# A minibinder against a Rap1a immunity protein domain

The surface covered by this binder had a helical face rich in small and nonpolar residues, a glycine-rich loop beside it, and a second helical stretch nearby. It belonged to a Rap1a immunity protein domain-containing protein from Comamonadaceae. All structures and binding effects described here were computed, and none was measured.

Target sequence: MRFAMKIICTAAIAACSVAHSADSAGKYYHGGGVGSVECPEFVNSISQAKTYGFGTPGYVNAMHGYTMFVSGFQSAYNMLTPNTCEIFPAVSSNQALSWVENYCRKNPLAKFATGVAALAMSLHSQRLQSCPR

Starting binder, 93 residues: SRREEEERIFAFFFFVLSGDMSEDFLKRVFRNKRLVELMIDFLANEEAMDELVAMIKNYGLRKSFEDFASGFEYYSDNPELKRNFDRVERRLE

Folding the sequences together gives this model.
């Protein structure tokens, strides 16, 4: 986790740093959505979703929060990382979730968000740097 | 397109509110003029505003939004974005 978050912060934003004053010392911001979901829980969730049939509306609806997180991460990465038009060229939502599922099966102590960061790290060198359109 | 841009900013809000936010991350977001303008433009659309409010309610992100908005007040002085954040908070009431 720390390595992946460090690289995202270095490449896109300094999100892993904690700056403190009396006003900011107690302001550790914690999301309530899928960002803090641990890898075993994500693996169970996607496994459960697959019972509807991969790619069906039931699967898509069950995975909605995870796909939206990936899309939001993608947007943040593209907007905040220097020389980056698109971090996920030619990567579908289903491909991203499958990649993160495999990551999570291998890394049960990680979080879903760490897996998304790891996907981005694995594709960073292949990113589209300039928006040609 | 305007629709594609709105979808990206909507997803951006979901990512930010669903994850852990460091002070340094908030500084980078609120000091990015392009991103601030995109958030203002997004929130100026009433349908987009309503969708954001619904998302915050559906995923239990009210506290996360309050923290995000507080970070804005600390690191930025954009009255239009502040007014729009206040509108979101009122609709969450």
């Amino acid at each position: 986790m720390r390595f992946a978050m460090k690289i995202i912060c270095t490449a896109a934003i300094a999100a892993c740093s904690v700056a403190h004053s009396a006003d900011s010392a107690g302001k550790y911001y914690h999301g309530g959505g899928v960002g803090s979901v641990e890898c075993p829980e994500f693996v169970n969730s996607i496994s459960q979703a697959k019972t509807y049939g991969f790619g069906t509306p039931g699967y898509v609806n069950a995975m909605h929060g995870y796909t939206m997180f990936v899309s939001g991460f993608q947007s943040a990465y593209n907007m905040l990382t220097p020389n980056t038009c698109e971090i996920f060229p030619a990567v579908s939502s289903n491909q991203a979730l499958s990649w993160v599922e495999n990551y999570c099966r291998k890394n049960p102590l990680a979080k879903f968000a760490t897996g998304v960061a790891a996907l981005a790290m694995s594709l960073h060198s292949q990113r589209l740097q300039s928006c040609p359109r | 397109s305007r629709r594609e841009e709105e979808e990206r900013i909507f997803a951006f809000f979901f990512f930010v509110l669903s994850g852990d936010m460091s002070e340094d991350f908030l500084k980078r977001v609120f000091r990015n003029k392009r991103l601030v303008e995109l958030m203002i433009d997004f929130l100026a659309n009433e349908e987009a505003m309503d969708e954001l409010v619904a998302m915050i309610k559906n995923y239990g992100l009210r506290k996360s939004f309050e923290d995000f908005a507080s970070g804005f007040e600390y690191y930025s002085d954009n009255p239009e974005l502040k007014r729009n954040f206040d509108r979101v908070e009122r609709r969450l009431e």

Each design carried two mutations, made on the best design so far and compared with it. Mutated positions always belong to the binder, and the target's residues are marked as such.

## Helix 1 and the target's helical face

The first design combined A11→V + F25→W. A11, in helix 1, had packed against target S71, and F25, in helix 2, against target I13 and L80. The result was a large predicted loss, with no reliable bound arrangement. Both mutations added bulk, so either may have crowded a close fit.

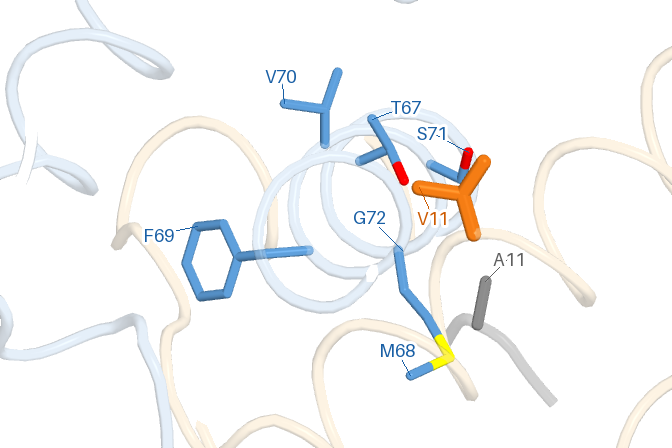
A11→V overlaid on the earlier pose near target M68, S71 and G72, with the old side chain gray, the new one orange and the target blue. In every panel, a dashed line is a polar contact in that particular model; the discussion ignores those that don't recur across predictions.

R8→Q + F14→L altered two helix 1 positions. R8 had made a backbone hydrogen bond with target S75, while F14 lay against target V34, G65, M68 and F69. This design was expected to be a much weaker binder, and its placement was uncertain. Leucine may have covered that broad patch less well than a flat ring, although R8→Q could also have contributed.

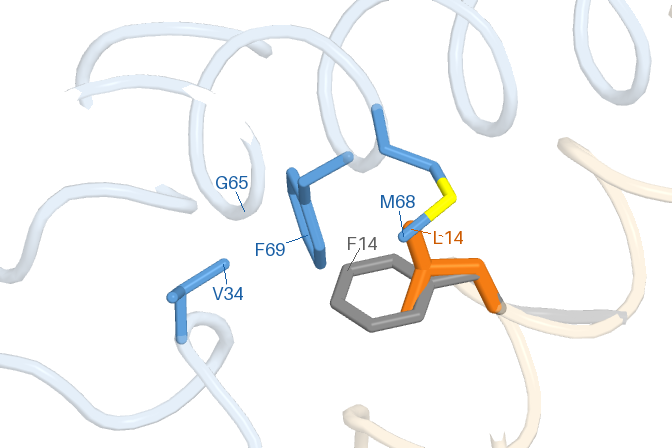
F14→L overlaid on the earlier pose beside target V34, G65, M68 and F69.

F10→Y + F12→W enlarged two helix 1 rings, which had rested on target M68 and on target A76 and M79, respectively. A predicted loss followed. Y10 kept its contact, but W12 held only A76, and the binder shifted, losing interactions with target Y29 and H30. Larger rings may have displaced the helix enough to disturb the distant loop.

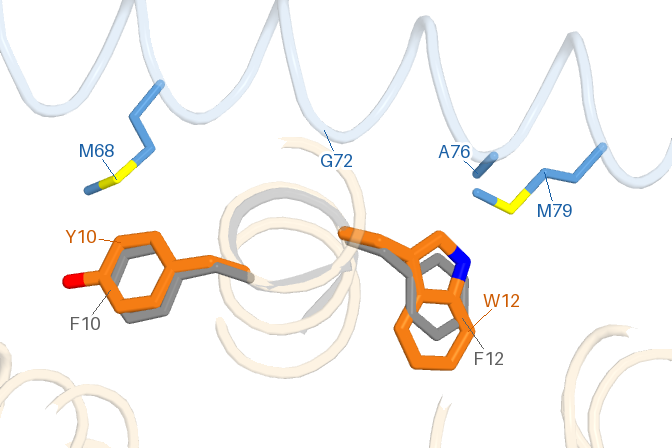
F10→Y + F12→W near target M68, A76 and M79, with the old binder laid onto the new pose.

In F15→A + G19→R, the helix 1 phenylalanine had sat among target F69, G72, F73 and A76, and the loop glycine had grazed target Y29, G31 and G35. The predicted loss was large, and no dependable pose emerged. Alanine probably left a nonpolar hollow empty, and arginine may have found little room at the loop.

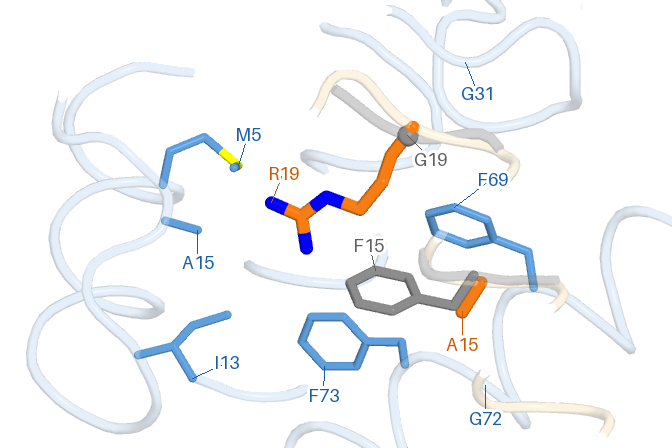
F15→A + G19→R overlaid on the earlier pose near target G31, F69, G72 and F73.

A11→G + L35→K replaced the alanine on target S71 and a helix 3 leucine on target M79. A much weaker binder was expected, with no trustworthy model of the complex. Glycine tends to destabilize helices, and lysine brought charge to a nonpolar contact; either could have been responsible.

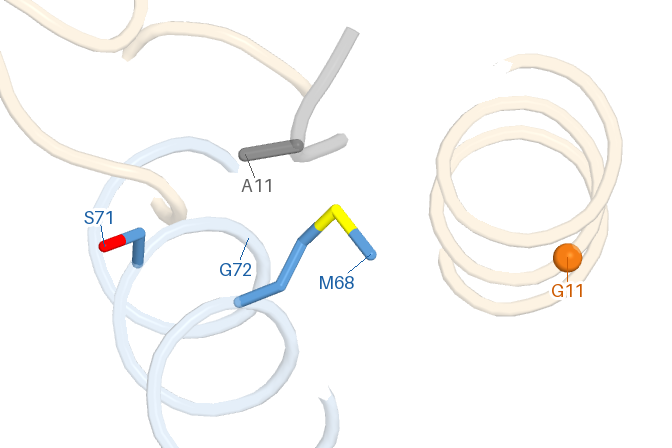
A11→G overlaid on the earlier pose beside target M68, S71 and G72.

## Around the glycine-rich loop

E23→M + L26→V changed helix 2, where E23 had hydrogen-bonded to target S24 and L26 had no consistent target contact. The pair gave a large predicted loss and could not be placed with confidence. Methionine could not replace the carboxylate's hydrogen bond, and valine may have supported the helix less well.

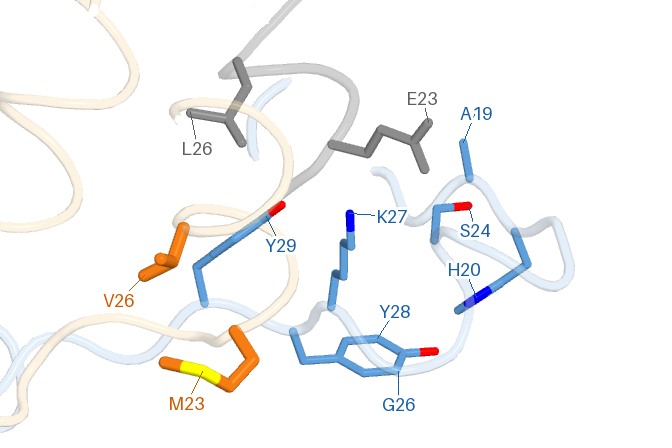
E23→M + L26→V overlaid on the earlier pose near target S24, K27, Y28 and Y29.

F15→K + D20→T replaced the ring beside target F69 and F73 and a loop aspartate hydrogen-bonded to target H30. This design was expected to be a far weaker binder, and its pose was unresolved. Burying lysine's charge among aromatic rings was a plausible cost, as was removing the aspartate.

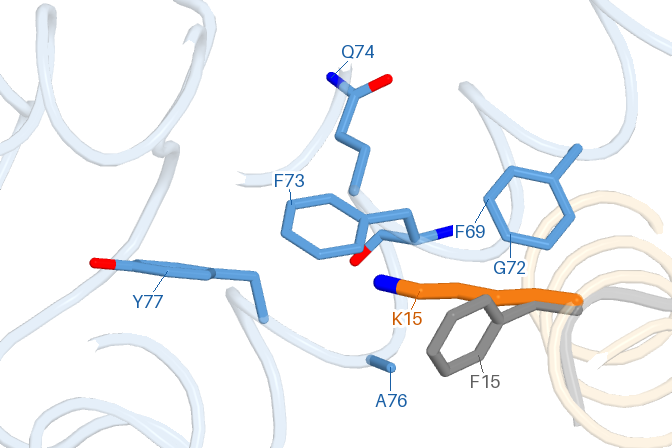
F15→K overlaid on the earlier pose among target F69, G72, F73 and A76.

Next came L17→P + D67→N. L17, in helix 1, had brushed target G31 and G32, and D67, in helix 5, had lain against target Y29. The outcome was a large predicted loss without a credible pose. Proline lacks a backbone NH and may have distorted the helix, though its effect was not separated from that of the lost charge.

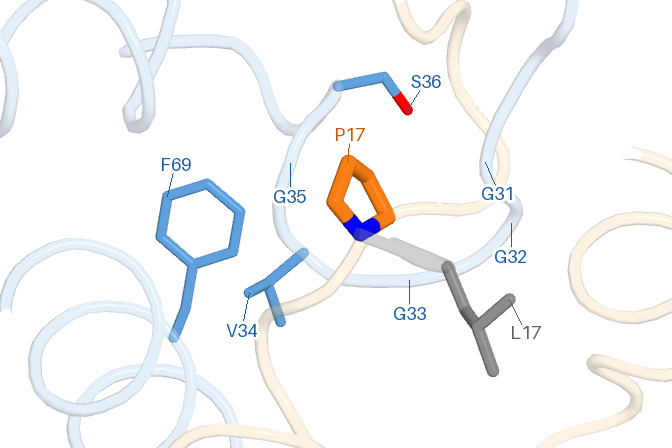
L17→P overlaid on the earlier pose beside target G31, G32 and G33.

## The patch around target M68

F14→M + E23→Q exchanged the ring on target V34, G65, M68 and F69 and the glutamate bonded to target S24. Conservative as both looked, the design was expected to be a much weaker binder and had no reliable placement. Methionine, like leucine, may have been a poor substitute for a rigid aromatic face.

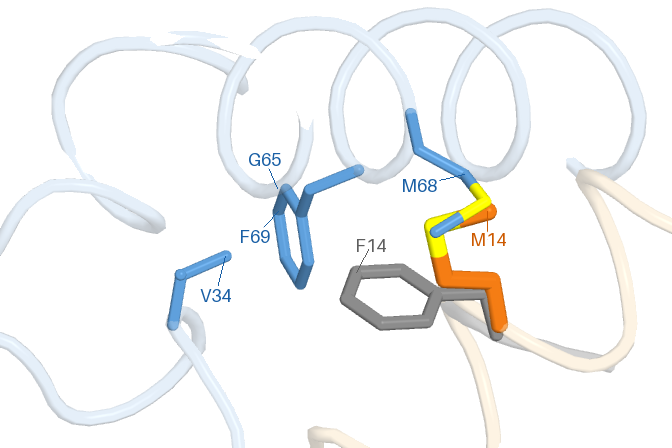
F14→M overlaid on the earlier pose against target V34, G65, M68 and F69.

L35→F + Y59→I changed the leucine on target M79 and a helix 4 tyrosine on target M68. Another large predicted loss resulted, again with an uncertain pose. Phenylalanine may have fitted poorly against M79, but the two mutations could not be told apart.

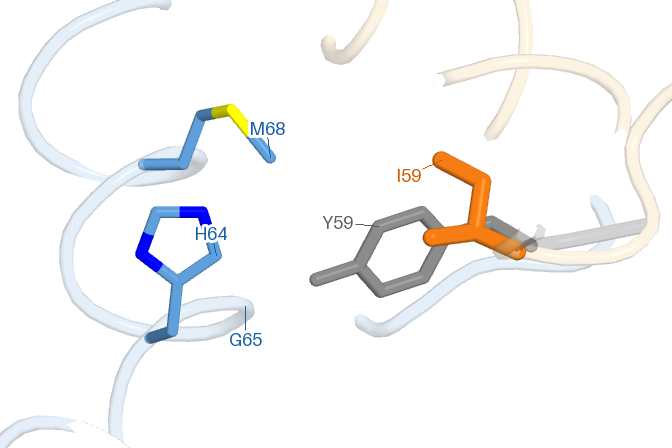
Y59→I overlaid on the earlier pose near target H64, G65 and M68.

F14→Y + L61→Y replaced the ring covering target V34, G65, M68 and F69 and a helix 5 leucine on target G32. This was a large predicted gain, and it became the best design so far. Y14 retained packing on G65, M68 and F69 and hydrogen-bonded to the G65 backbone, while Y61 only skimmed target G33.

The binder also shifted: its S18 gained backbone-to-backbone hydrogen bonds with target G33 and V34, and its D20 bonded to target Y28. Keeping the ring while adding a hydroxyl probably suited a nonpolar patch with exposed backbone, although neither tyrosine was tested alone.

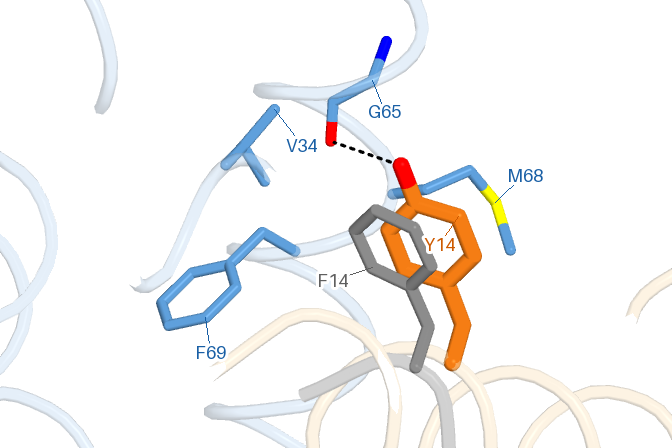
F14→Y beside target V34, G65, M68 and F69.

## The rim of the interface

With both tyrosines in place, R8→A + I40→V shortened the arginine that made a backbone hydrogen bond with target S75 and a helix 3 residue without steady target contact. The predicted loss was large. The S75 bond survived, but binder D20 lost its bond to target H30, and binder E23 its backbone bond to target K27. Local contacts did not explain these distant changes.

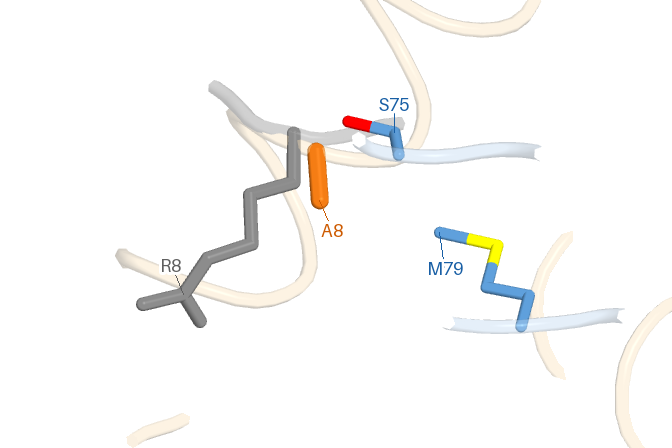
R8→A beside target S75 and M79.

N32→S + L38→A trimmed a loop residue lying on target L80 and a helix 3 leucine that grazed target M79. Predicted binding was essentially unchanged, and the pair was not kept. S32 touched M79 and L80 only lightly, and A38 had no steady contact. New packing of binder R34 on M79 may have compensated.

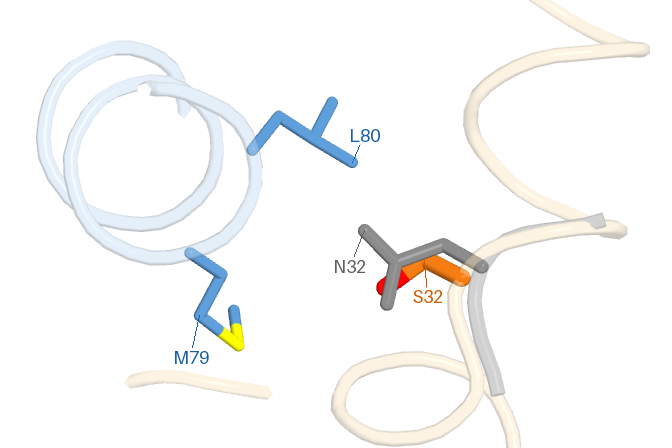
N32→S beside target M79 and L80.

N32→S + R34→K paired the same mutation at target L80 with one at a helix 3 arginine that lacked regular target contact. This design was expected to be a much weaker binder. S32 just reached L80, K34 made no steady contact, and binder D20 lost hydrogen bonds to target Y28 and the G31 backbone. Perhaps arginine was needed to compensate once N32 was shortened.

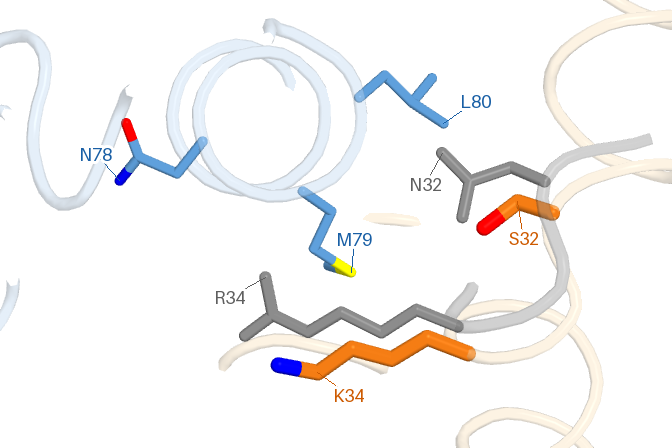
N32→S + R34→K near target N78, M79 and L80.

R34→K + Y59→E changed that arginine and the helix 4 tyrosine, which by now only brushed target H64. A stronger binder was expected, and this became the best design so far. Neither new residue contacted the target consistently. Binder S22 gained packing on target Y28, while binder D20 lost its hold on Y28 and binder Y14 its packing on target F69. The contacts offered no clear reason for the predicted gain, but R34→K was evidently not harmful in every setting.

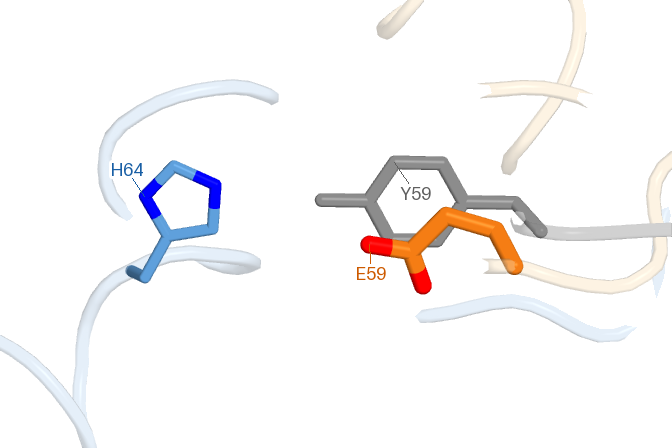
Y59→E near target H64.

## Along helix 1 to its loop

On this new background, F10→M + F12→W replaced the rings on target M68 and on target A76 and M79. It brought a large predicted loss and no convincing pose. Both designs containing W12 had fared worse, suggesting that tryptophan fitted poorly, although position 10 changed each time too.

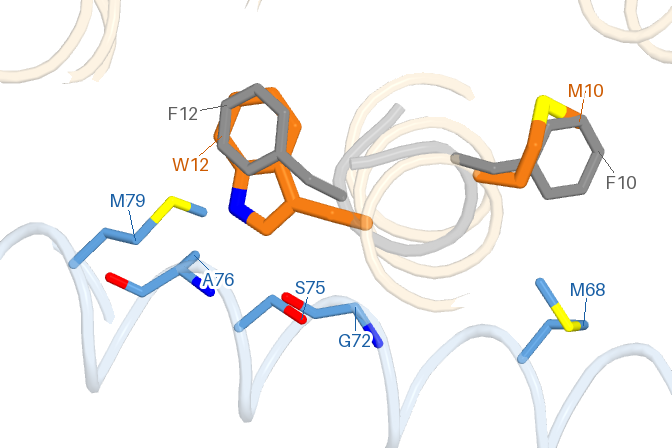
F10→M + F12→W overlaid on the earlier pose near target M68, A76 and M79.

S18→T + G19→I altered the end of helix 1 and the adjoining loop. S18 had formed backbone-to-backbone hydrogen bonds with target G33, V34 and G35, and G19 with target G31. The design was expected to be a weaker binder. I19 kept its bond and reached target F69, and T18 packed on target G32 and G33 but kept only the G35 bond. Binder Y14 traded packing on target G65 for F69, and binder D20 lost a bond to target S36. Branched side chains probably hindered the close approach of the two backbones.

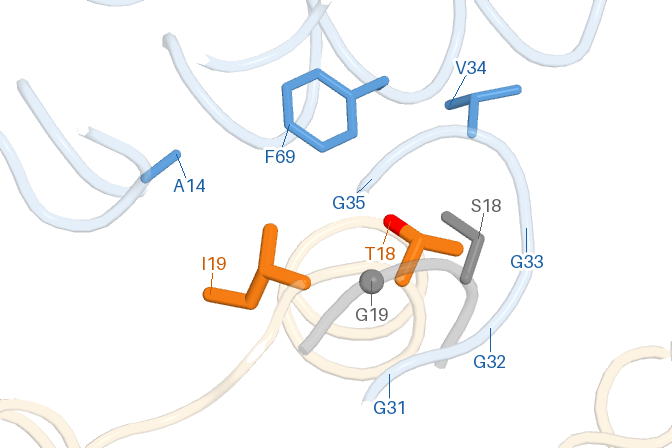
S18→T + G19→I beside target G31, G32, G33, V34, G35 and F69.

## What the target's surface favors

The best design overall carried F14→Y + R34→K + Y59→E + L61→Y. It had a confidently modelled interface and was expected to be a much stronger binder than the starting design.

Final sequence: SRREEEERIFAFFYFVLSGDMSEDFLKRVFRNKKLVELMIDFLANEEAMDELVAMIKNEGYRKSFEDFASGFEYYSDNPELKRNFDRVERRLE

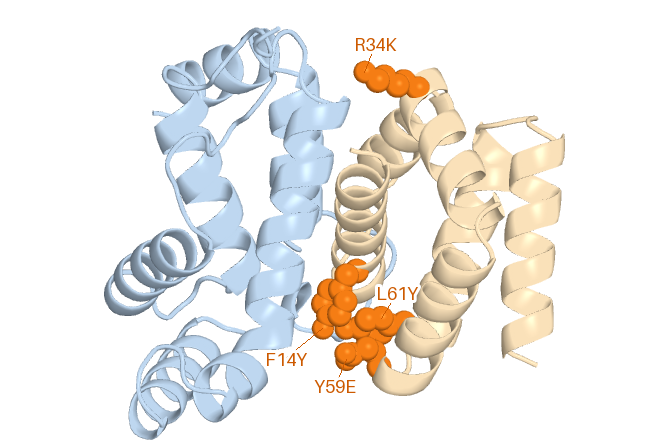
The final complex, with the target pale blue, the binder pale orange and the side chains that differ from the start as orange spheres.

Because mutations came in pairs, preferences at single positions remain inferences. The predictions favor an aromatic helix 1 along the target's helical face: F10 on M68, F12 on A76 and M79, Y14 by G65 and M68, and F15 among F69, G72, F73 and A76. They also favor keeping the binder's small A11 against target S71 and its aliphatic L35 against target M79 and L80.

At the glycine-rich loop, they favor the binder's compact S18 and G19, which allow backbone pairing, and its D20, which bonds to target H30, S36 and the G31 backbone. Peripheral position 59 can accept a charged side chain. The predictions argue against tryptophan at 12, nonaromatic residues at 14 or 15, glycine or proline within helix 1, and added bulk where the two backbones meet.